# Antibody Fv designs against an excisionase-family protein

The target was a DNA binding domain-containing protein of the excisionase family from Sphingobacteriaceae, possibly a single domain of it. The site spanned helices and loops and mixed charged, polar and hydrophobic side chains.

Target sequence: MENIILTSIDIDSLEKIIKNSVAAAIASSIPETTSKDNEQTFSISELAEYLKVTKATIHAYKKRGVFKFYQTGRTVYFIKSEVDAALKIENNKK

Starting Fv: VH: EVQLQESGPSLVKPSQTLSLTCSVTGDSIGIAIWNWIRKFPGNKLEYMGYIAFLGDTYYNPSLKSRISITRDTSKNQYYLQLNSVTTEDTATYYCARNEIGGYGSYWGQGTTLTVSS VL: DVLMTQTPLSLPVSLGDQASISCRSSQSLLSSSGNNYLEWYLQKPGQSPKLLIYKGSNRASGVPDRFSGSGSGTDFTLKISRVEAEDLGVYYCFQNFSDFFTFGAGTKLELK

Predicted complex (target, then binder):
């Protein structure tokens, strides 16, 4: 069971805490590899073009868990660096 | 450096099964897409299908259930099987390899197959 | 199915001429990211097809700059600024954006 500790703080102090926490979260969530290659994402169509297969094959790979996917609302995407890492693993299985 | 070579019979009778082999040299089978394409008399090209690096296949719907593409990774070979051939299947058959994440392809020289009684 | 219509089917030229080949698809080949998934291939006599242009306008490695691709969506053009003897053969457009991989019927570039 989670315990929540509440303290009395004024609105200006709360705003400052939130602002600093958001800035810290943004800074810590921006990986050192936010370059084009590591943060590049693929839609289903873009991944199909990258792998030179049909979208139906990408859907099959998604269903089998070959690549980790992400979903924001109705949008499905993949991270290029994670796709490339998964390809290395599959290539090594022979 | 990657080289592909088609092999198989040059003549097949109607209603028989066409079987072709693509042999790959100059690199091991890795993460790639392995295609079959044919060219009819008159220069029309038809994309027949692929087998992908995990063994998933795509077949041109016009070939329906007549086509099968398989592979043997230990021999660095992949195969085309086309059932119930007719004279309309007379063509030059090509195997081709696509690089994942890149552009360009490696094609075999092609092998001409005639369907005739 | 995506229908690919090439015009002309035969294009007689003299060496040094400019040549222009059109390809029209029955569906848009433009992705939401702004890429056109249209390729151009050349098959010279006695050889296998070779990639000339990818994504509508990018020259493949080793392709001379006299080849240029243009267009977007459904209408695409391949231009050769000065035709050389080595450019003769059959040109094909190809789409791999849909669930159906489709070639155009081909355009034979030949001497007058």
């Amino acid at each position: 069971m989670e315990n929540i500790i509440l303290t009395s703080i004024d609105i200006d102090s709360l705003e400052k805490i939130i602002k600093n926490s958001v800035a810290a979260a943004i800074a810590s969530s921006i990986p050192e590899t936010t370059s084009k290659d590591n943060e590049q994402t693929f839609s289903i169509s873009e991944l199909a073009e990258y792998l030179k297969v049909t979208k139906a094959t990408i859907h099959a790979y998604k269903k089998r868990g070959v690549f980790k996917f992400y979903q924001t609302g109705r949008t499905v995407y993949f991270i290029k660096s994670e796709v490339d890492a998964a390809l290395k693993i599959e290539n090594n299985k022979k | 450096e990657v080289q592909l070579q088609e092999s198989g019979p040059s003549l097949v009778k109607p209603s028989q099964t066409l079987s072709l082999t693509c042999s790959v040299t100059g690199d091991s089978i890795g993460i790639a897409i392995w295609n079959w394409i044919r060219k009819f008399p008159g220069n029309k090209l038809e994309y027949m299908g692929y087998i992908a690096f995990l063994g998933d296949t795509y077949y041109n719907p016009s070939l329906k259930s007549r086509i099968s593409i398989t592979r043997d990774t230990s021999k660095n070979q992949y195969y085309l099987q086309l059932n119930s051939v007719t004279t309309e299947d007379t063509a030059t058959y090509y195997c081709a390899r696509n690089e994942i994440g890149g552009y360009g392809s490696y094609w075999g020289q092609g092998t001409t197959l005639t369907v005739s009684s | 199915d995506v229908l690919m219509t090439q015009t002309p089917l035969s294009l007689p030229v003299s060496l040094g001429d400019q040549a222009s080949i059109s390809c029209r698809s029955s569906q848009s080949l433009l992705s939401s990211s702004g890429n056109n998934y249209l390729e151009w291939y050349l098959q010279k006599p006695g050889q296998s097809p070779k990639l000339l242009i990818y994504k509508g306008s990018n020259r493949a490695s080793g392709v001379p700059d006299r080849f240029s691709g243009s267009g977007s969506g459904t209408d695409f053009t391949l231009k050769i600024s000065r035709v050389e003897a080595e450019d003769l053969g059959v040109y094909y457009c190809f789409q791999n954006f849909s669930d159906f991989f489709t070639f155009g019927a081909g355009t034979k570039l030949e001497l007058k």

Numbering runs sequentially along each chain, without an antibody numbering scheme, and binder residues are marked VH or VL. Nothing was measured: all structures and effects on binding were computed.

## VH contacts around the target's Lys52–Thr54 loop and nearby helices

The predicted verdict on VH Y50T was reduced binding relative to the starting design. VH Tyr50, in CDR-H2, had lain against target Val53 and Thr54 and hydrogen-bonded to Thr54, its backbone and Thr57. The variant could not be placed reliably, but threonine was probably too short to reach these partners.

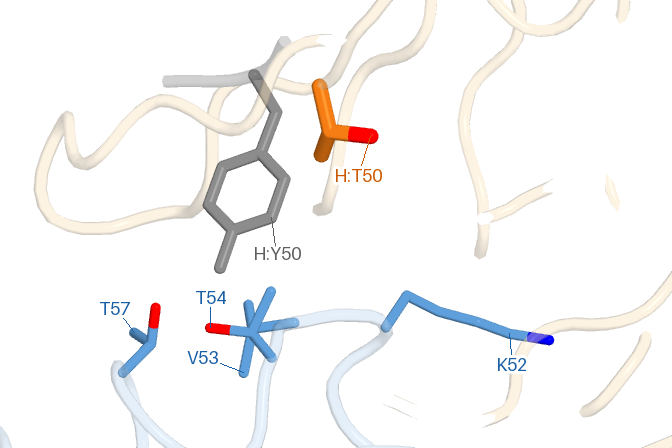
VH Y50T is shown near target Val53, Thr54 and Thr57, with the old side chain gray, the new one orange and target residues blue. Each close-up shows one of several predicted models, with close polar atoms joined by dashes; only those that persist from model to model count as bonds in the text.

Grafting VH L54Y and VH G101N onto the running best greatly loosened its modelled grip. VH Leu54 had rested against target Tyr61, Val66 and Glu90, while VH Gly101 in CDR-H3 had shared a backbone hydrogen bond with target Tyr50. No dependable structure emerged. Either larger side chain might have crowded the interface.

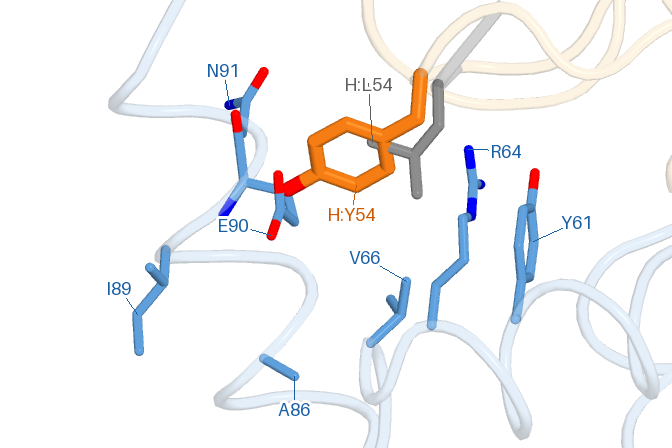
VH L54Y is overlaid on the earlier pose near target Tyr61, Arg64, Val66 and Glu90.

Compared with the running best, VH I31P was predicted to be about equivalent. Proline kept this CDR-H1 position against target Asn91, suggesting that the contact did not require isoleucine.

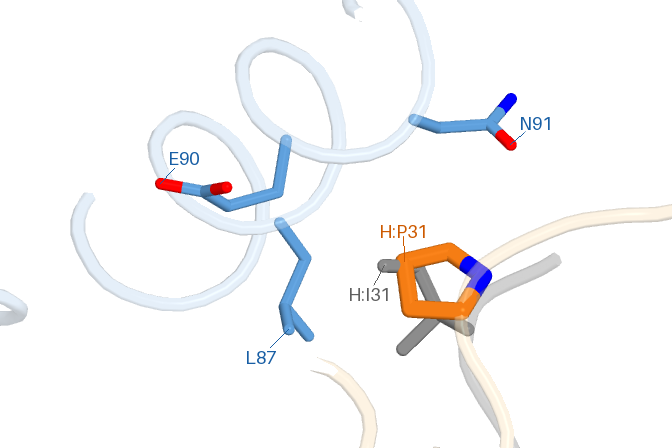
VH I31P is shown beside target Leu87, Glu90 and Asn91.

For VH Y50F with VH F53Y, the computed consequence was worse binding. The first swap removed the hydroxyl that had bonded to target Thr54 and Thr57; the second added one to a CDR-H2 ring lying against target Tyr61 and Leu87. Lost hydrogen bonds would also fit the Y50T result, but the new pose was uncertain and neither swap was tested alone.

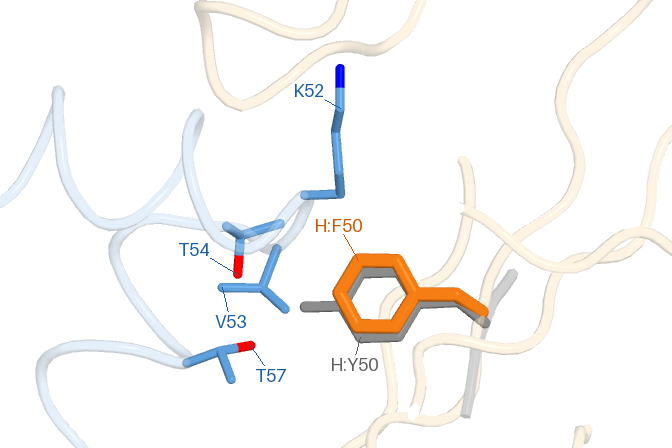
VH Y50F is shown with target Val53, Thr54 and Thr57.

Under VH Y58F, predicted affinity hardly moved. Both rings at this CDR-H2 position leaned on target Thr54, so this hydroxyl appeared dispensable.

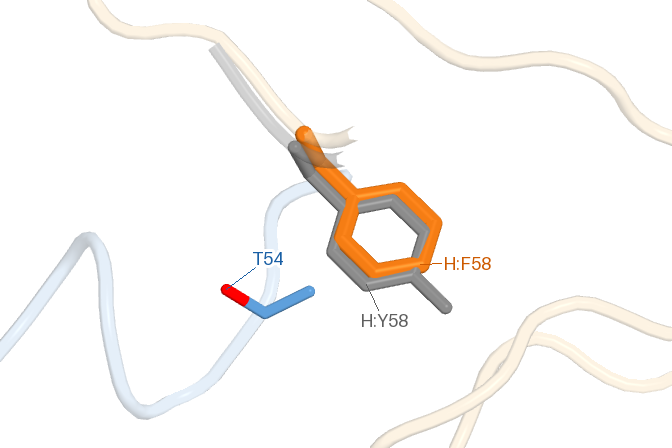
VH Y58F is shown next to target Thr54.

In the VH I31Y design, the modelled interaction was about as favourable as before. Tyrosine still met target Asn91, but the pose shifted. VL Ser31 gained contact with target Glu46 and VL Phe97 with target Ser45, while VH Ile33 left target Lys52 and VH Ile100 left target Leu51. These changes may have cancelled out. The starting design remained the running best.

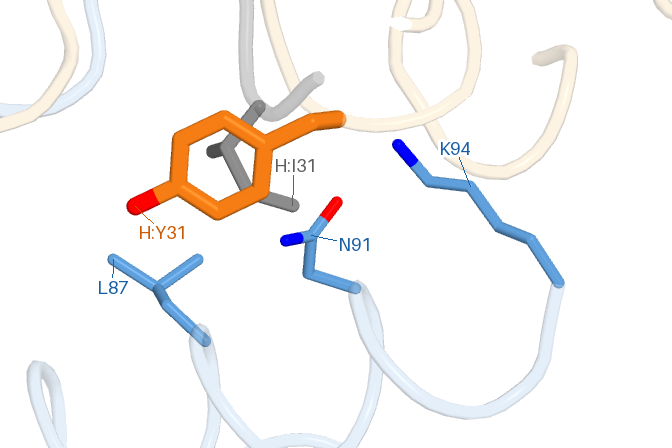
VH I31Y is shown with target Leu87, Asn91 and Lys94.

The verdict on VH I33T was a large improvement in predicted binding. In CDR-H1, isoleucine had made packing contacts with target Lys52 and Val53. Threonine stayed against Lys52 and added a hydrogen bond to the backbone of target Leu51. A small polar side chain probably suited this spot because it could satisfy a backbone group that a hydrocarbon could not. This design became the running best.

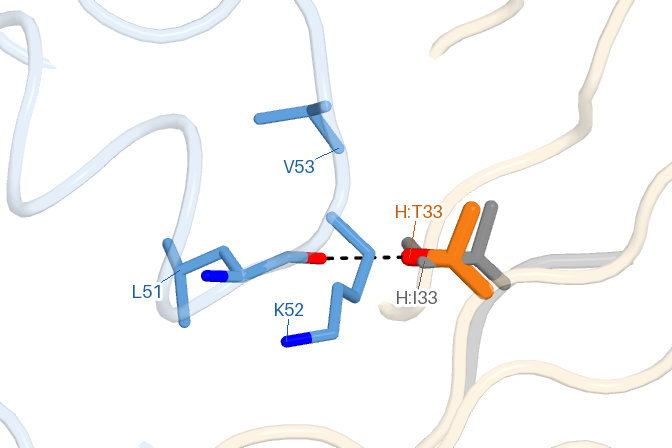
VH I33T is shown beside target Leu51, Lys52 and Val53.

## The VL loops and CDR-H1

Adding VL F97Q to the running best left its predicted grip essentially unchanged, and the swap was not kept. The backbone of VL Phe97, in CDR-L3, had hydrogen-bonded to target Lys55, whereas glutamine only grazed target Ser45 and Lys55. Neither that bond nor the ring seemed essential.

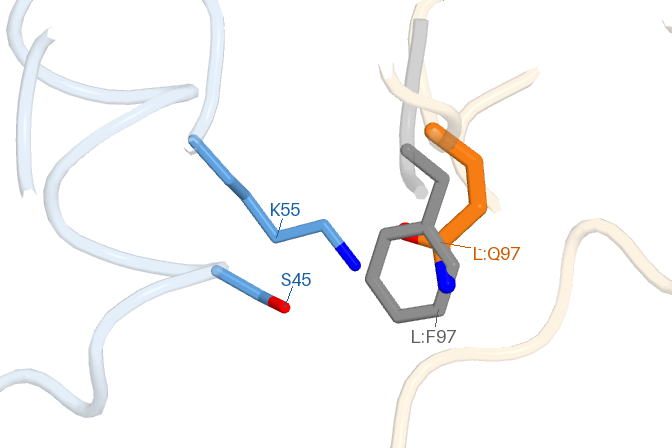
VL F97Q is shown with target Ser45 and Lys55.

Against the running best, VH T33F was computed to be far worse. It removed the hydroxyl that had reached the backbone of target Leu51 and introduced a bulky ring where threonine had fitted against target Lys52. Both changes plausibly hurt, although no trustworthy pose was available to show it.

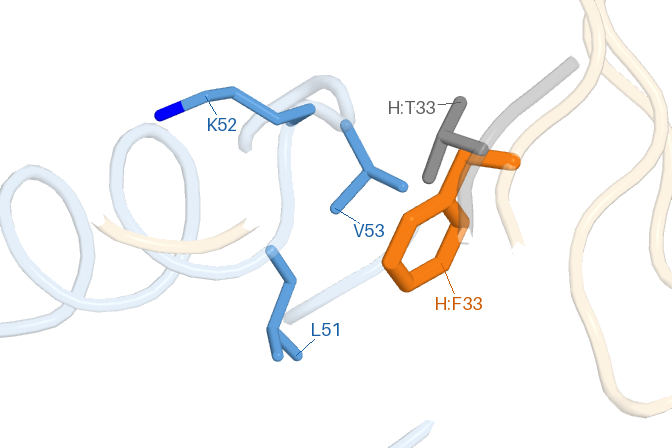
VH T33F is overlaid on the earlier pose near target Leu51, Lys52 and Val53.

The consequence of VL D99L was much weaker predicted binding. This CDR-L3 aspartate had only skimmed target Thr54, Lys55 and Ala56. Leucine settled against target Lys52, Val53 and Thr54 in a shifted pose. VH Tyr50 and VH Tyr58 found new contacts, but the hydrogen bonds from VH Thr33 and VH Tyr50 to the target backbone at Leu51 and Thr54, respectively, disappeared. The new hydrophobic contact apparently came at the expense of a better overall arrangement.

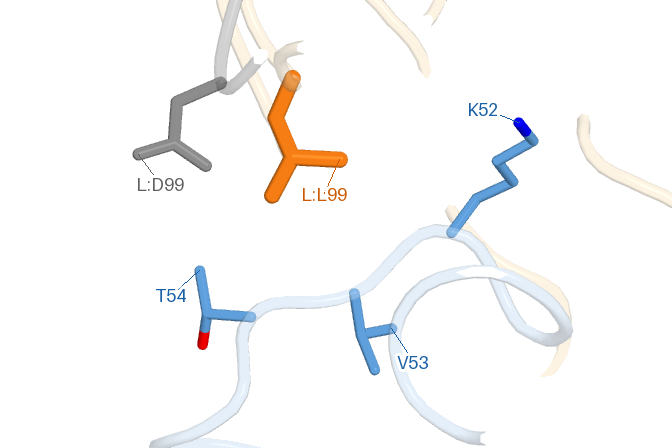
VL D99L is shown near target Lys52, Val53 and Thr54, with the old binder overlaid on the new pose.

Under VL S31D, predicted affinity moved upward. This CDR-L1 serine had made no consistent target contact, and aspartate sat near the like charge of target Glu46, which did not explain the gain. The benefit may have been indirect: VL Asn35 replaced VL Ser33 in bonding to Glu46, VL Lys55 met target Glu49, and the VH Glu99 backbone bonded to target Lys52. The swap joined VH I33T in the running best.

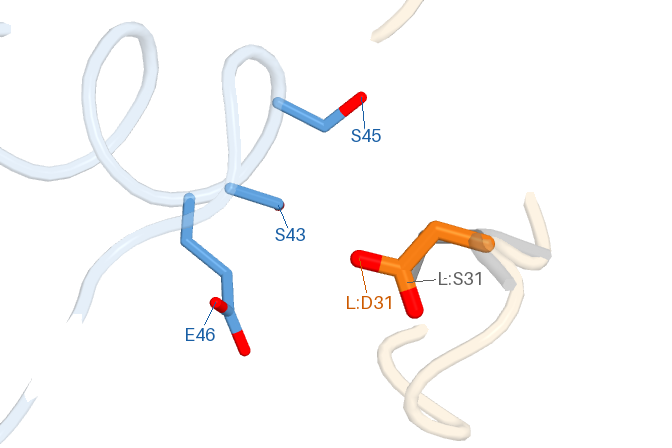
VL S31D is shown with target Ser43, Ser45 and Glu46.

## Packing contacts of the VH loops and CDR-L3

With VH T33Y and VH L54M together, the modelled interaction was strongly disfavoured. Tyrosine replaced the threonine that bonded to the backbone of target Leu51, and methionine replaced the leucine against target Tyr61, Val66 and Glu90. The new geometry was unresolved. The T33F result made the ring a likely cause, but methionine's share remained unknown.

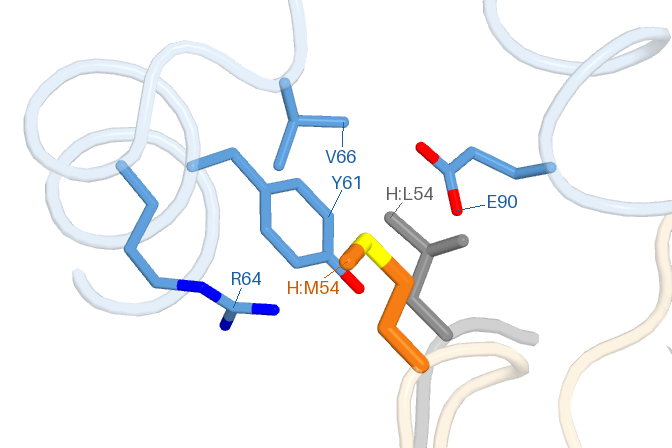
VH L54M is shown among target Tyr61, Arg64, Val66 and Glu90.

The computed verdict on VH G30L with VL F101M was sharply reduced binding. VH position 30, in CDR-H1, only brushed the target near Asn91 in either form. VL Phe101, in CDR-L3, had pressed against target Val53 and Thr54, which methionine scarcely reached. Hydrogen bonds appeared elsewhere, but VH Phe53 lost contact with target Glu90 and VH Tyr103 its packing against target Glu49. Losing the ring was a plausible cause, though not an isolated one.

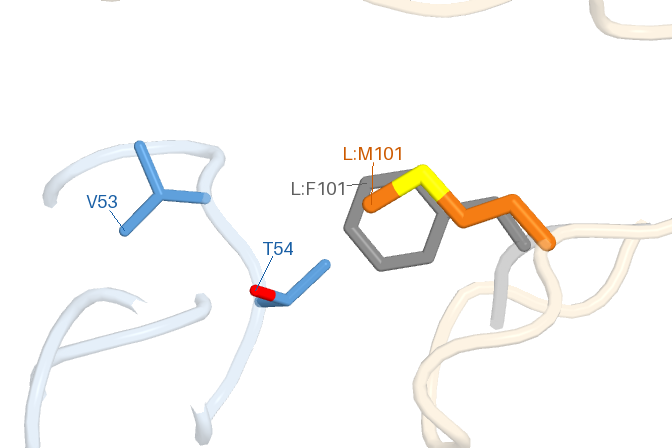
VL F101M is shown beside target Val53 and Thr54.

Introducing VH F53N left the expected grip about the same, and the running best stood. Phenylalanine had contacted target Leu87 and Glu90, while asparagine made only a glancing contact with Leu87. That packing seemed to contribute little overall.

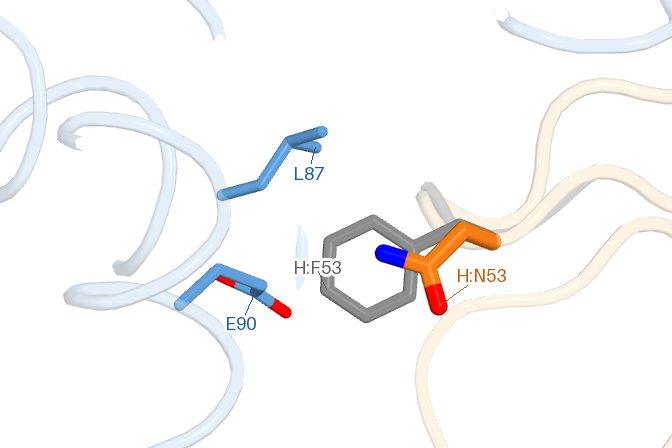
VH F53N is shown near target Leu87 and Glu90, with the old binder overlaid on the new pose.

Relative to the running best, VH I29K with VL F101W was predicted to bind better. In CDR-H1, VH Ile29 had only just reached target Lys94, and lysine had no stable target contact. Tryptophan preserved the packing against target Val53 and Thr54. VL Asn96 gained a hydrogen bond to target Glu49 and VL Asp99 one to the backbone of target Ala56, while VL Lys55 lost its salt bridge to Glu49. The larger ring may have fitted the loop better, but neither swap could be credited alone. Both were carried forward.

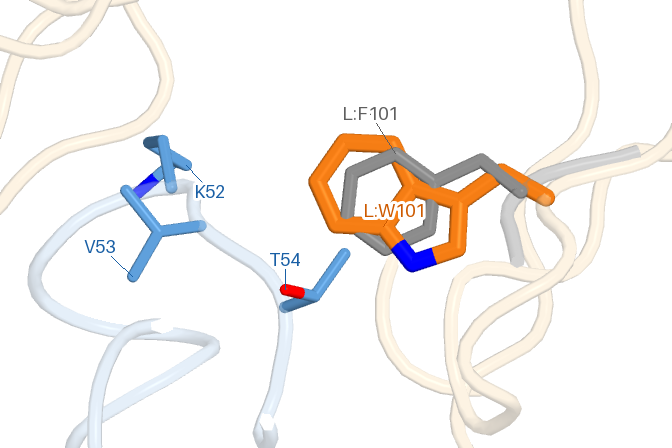
VL F101W is shown with target Lys52, Val53 and Thr54.

For VH T57P with VH I100V, computed binding held roughly level. VH position 57, in CDR-H2, had no lasting target contact before or after. In CDR-H3, valine kept isoleucine's contact with target Leu51 and also met target Leu87. Contacts elsewhere were traded: target Glu49, for example, regained its salt bridge with VL Lys55 but lost its bond to VL Asn96. Neither swap was retained.

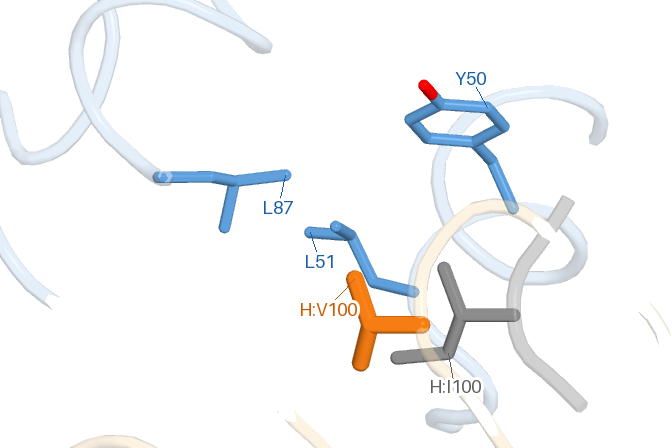
VH I100V is shown near target Tyr50, Leu51 and Leu87.

## The interface as a whole

The best design carried VH I29K, VH I33T, VL S31D and VL F101W. It was predicted to bind far better than the starting Fv, and its interface was modelled with confidence.

Final Fv: VH: EVQLQESGPSLVKPSQTLSLTCSVTGDSKGIATWNWIRKFPGNKLEYMGYIAFLGDTYYNPSLKSRISITRDTSKNQYYLQLNSVTTEDTATYYCARNEIGGYGSYWGQGTTLTVSS VL: DVLMTQTPLSLPVSLGDQASISCRSSQSLLDSSGNNYLEWYLQKPGQSPKLLIYKGSNRASGVPDRFSGSGSGTDFTLKISRVEAEDLGVYYCFQNFSDFWTFGAGTKLELK

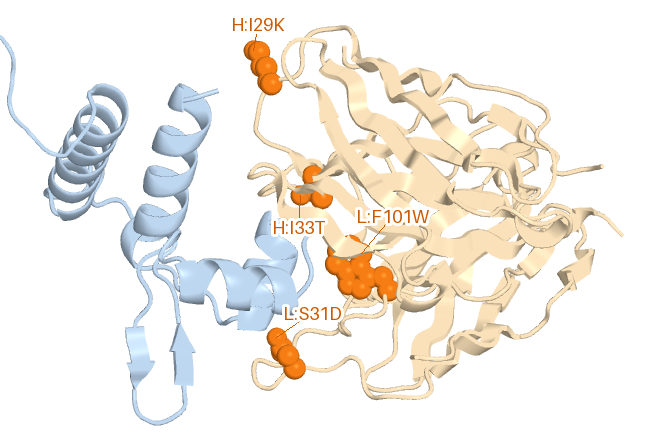
The final complex is shown with the target pale blue, the binder pale orange and side chains that differ from the start as orange spheres.

The predictions favoured a binder that combined hydrogen bonds and aromatic packing along target Leu51 to Thr57. That meant a small hydroxyl-bearing threonine at VH 33, tyrosine at VH 50 and, judging only from paired swaps, a large aromatic at VL 101. Aspartate was preferred to serine at VL 31, despite nearby target Glu46. VH Leu54 and VH Gly101 were reasonable to keep, although neither was changed alone. VH 31, 53 and 58 and VL 97 tolerated the replacements tried singly, as did VH 57 and 100 together. The predictions argued against aromatic rings at VH 33, against removing the tyrosine at VH 50, and against leucine at VL 99, where added packing came with a shifted pose and lost bonds to the target backbone.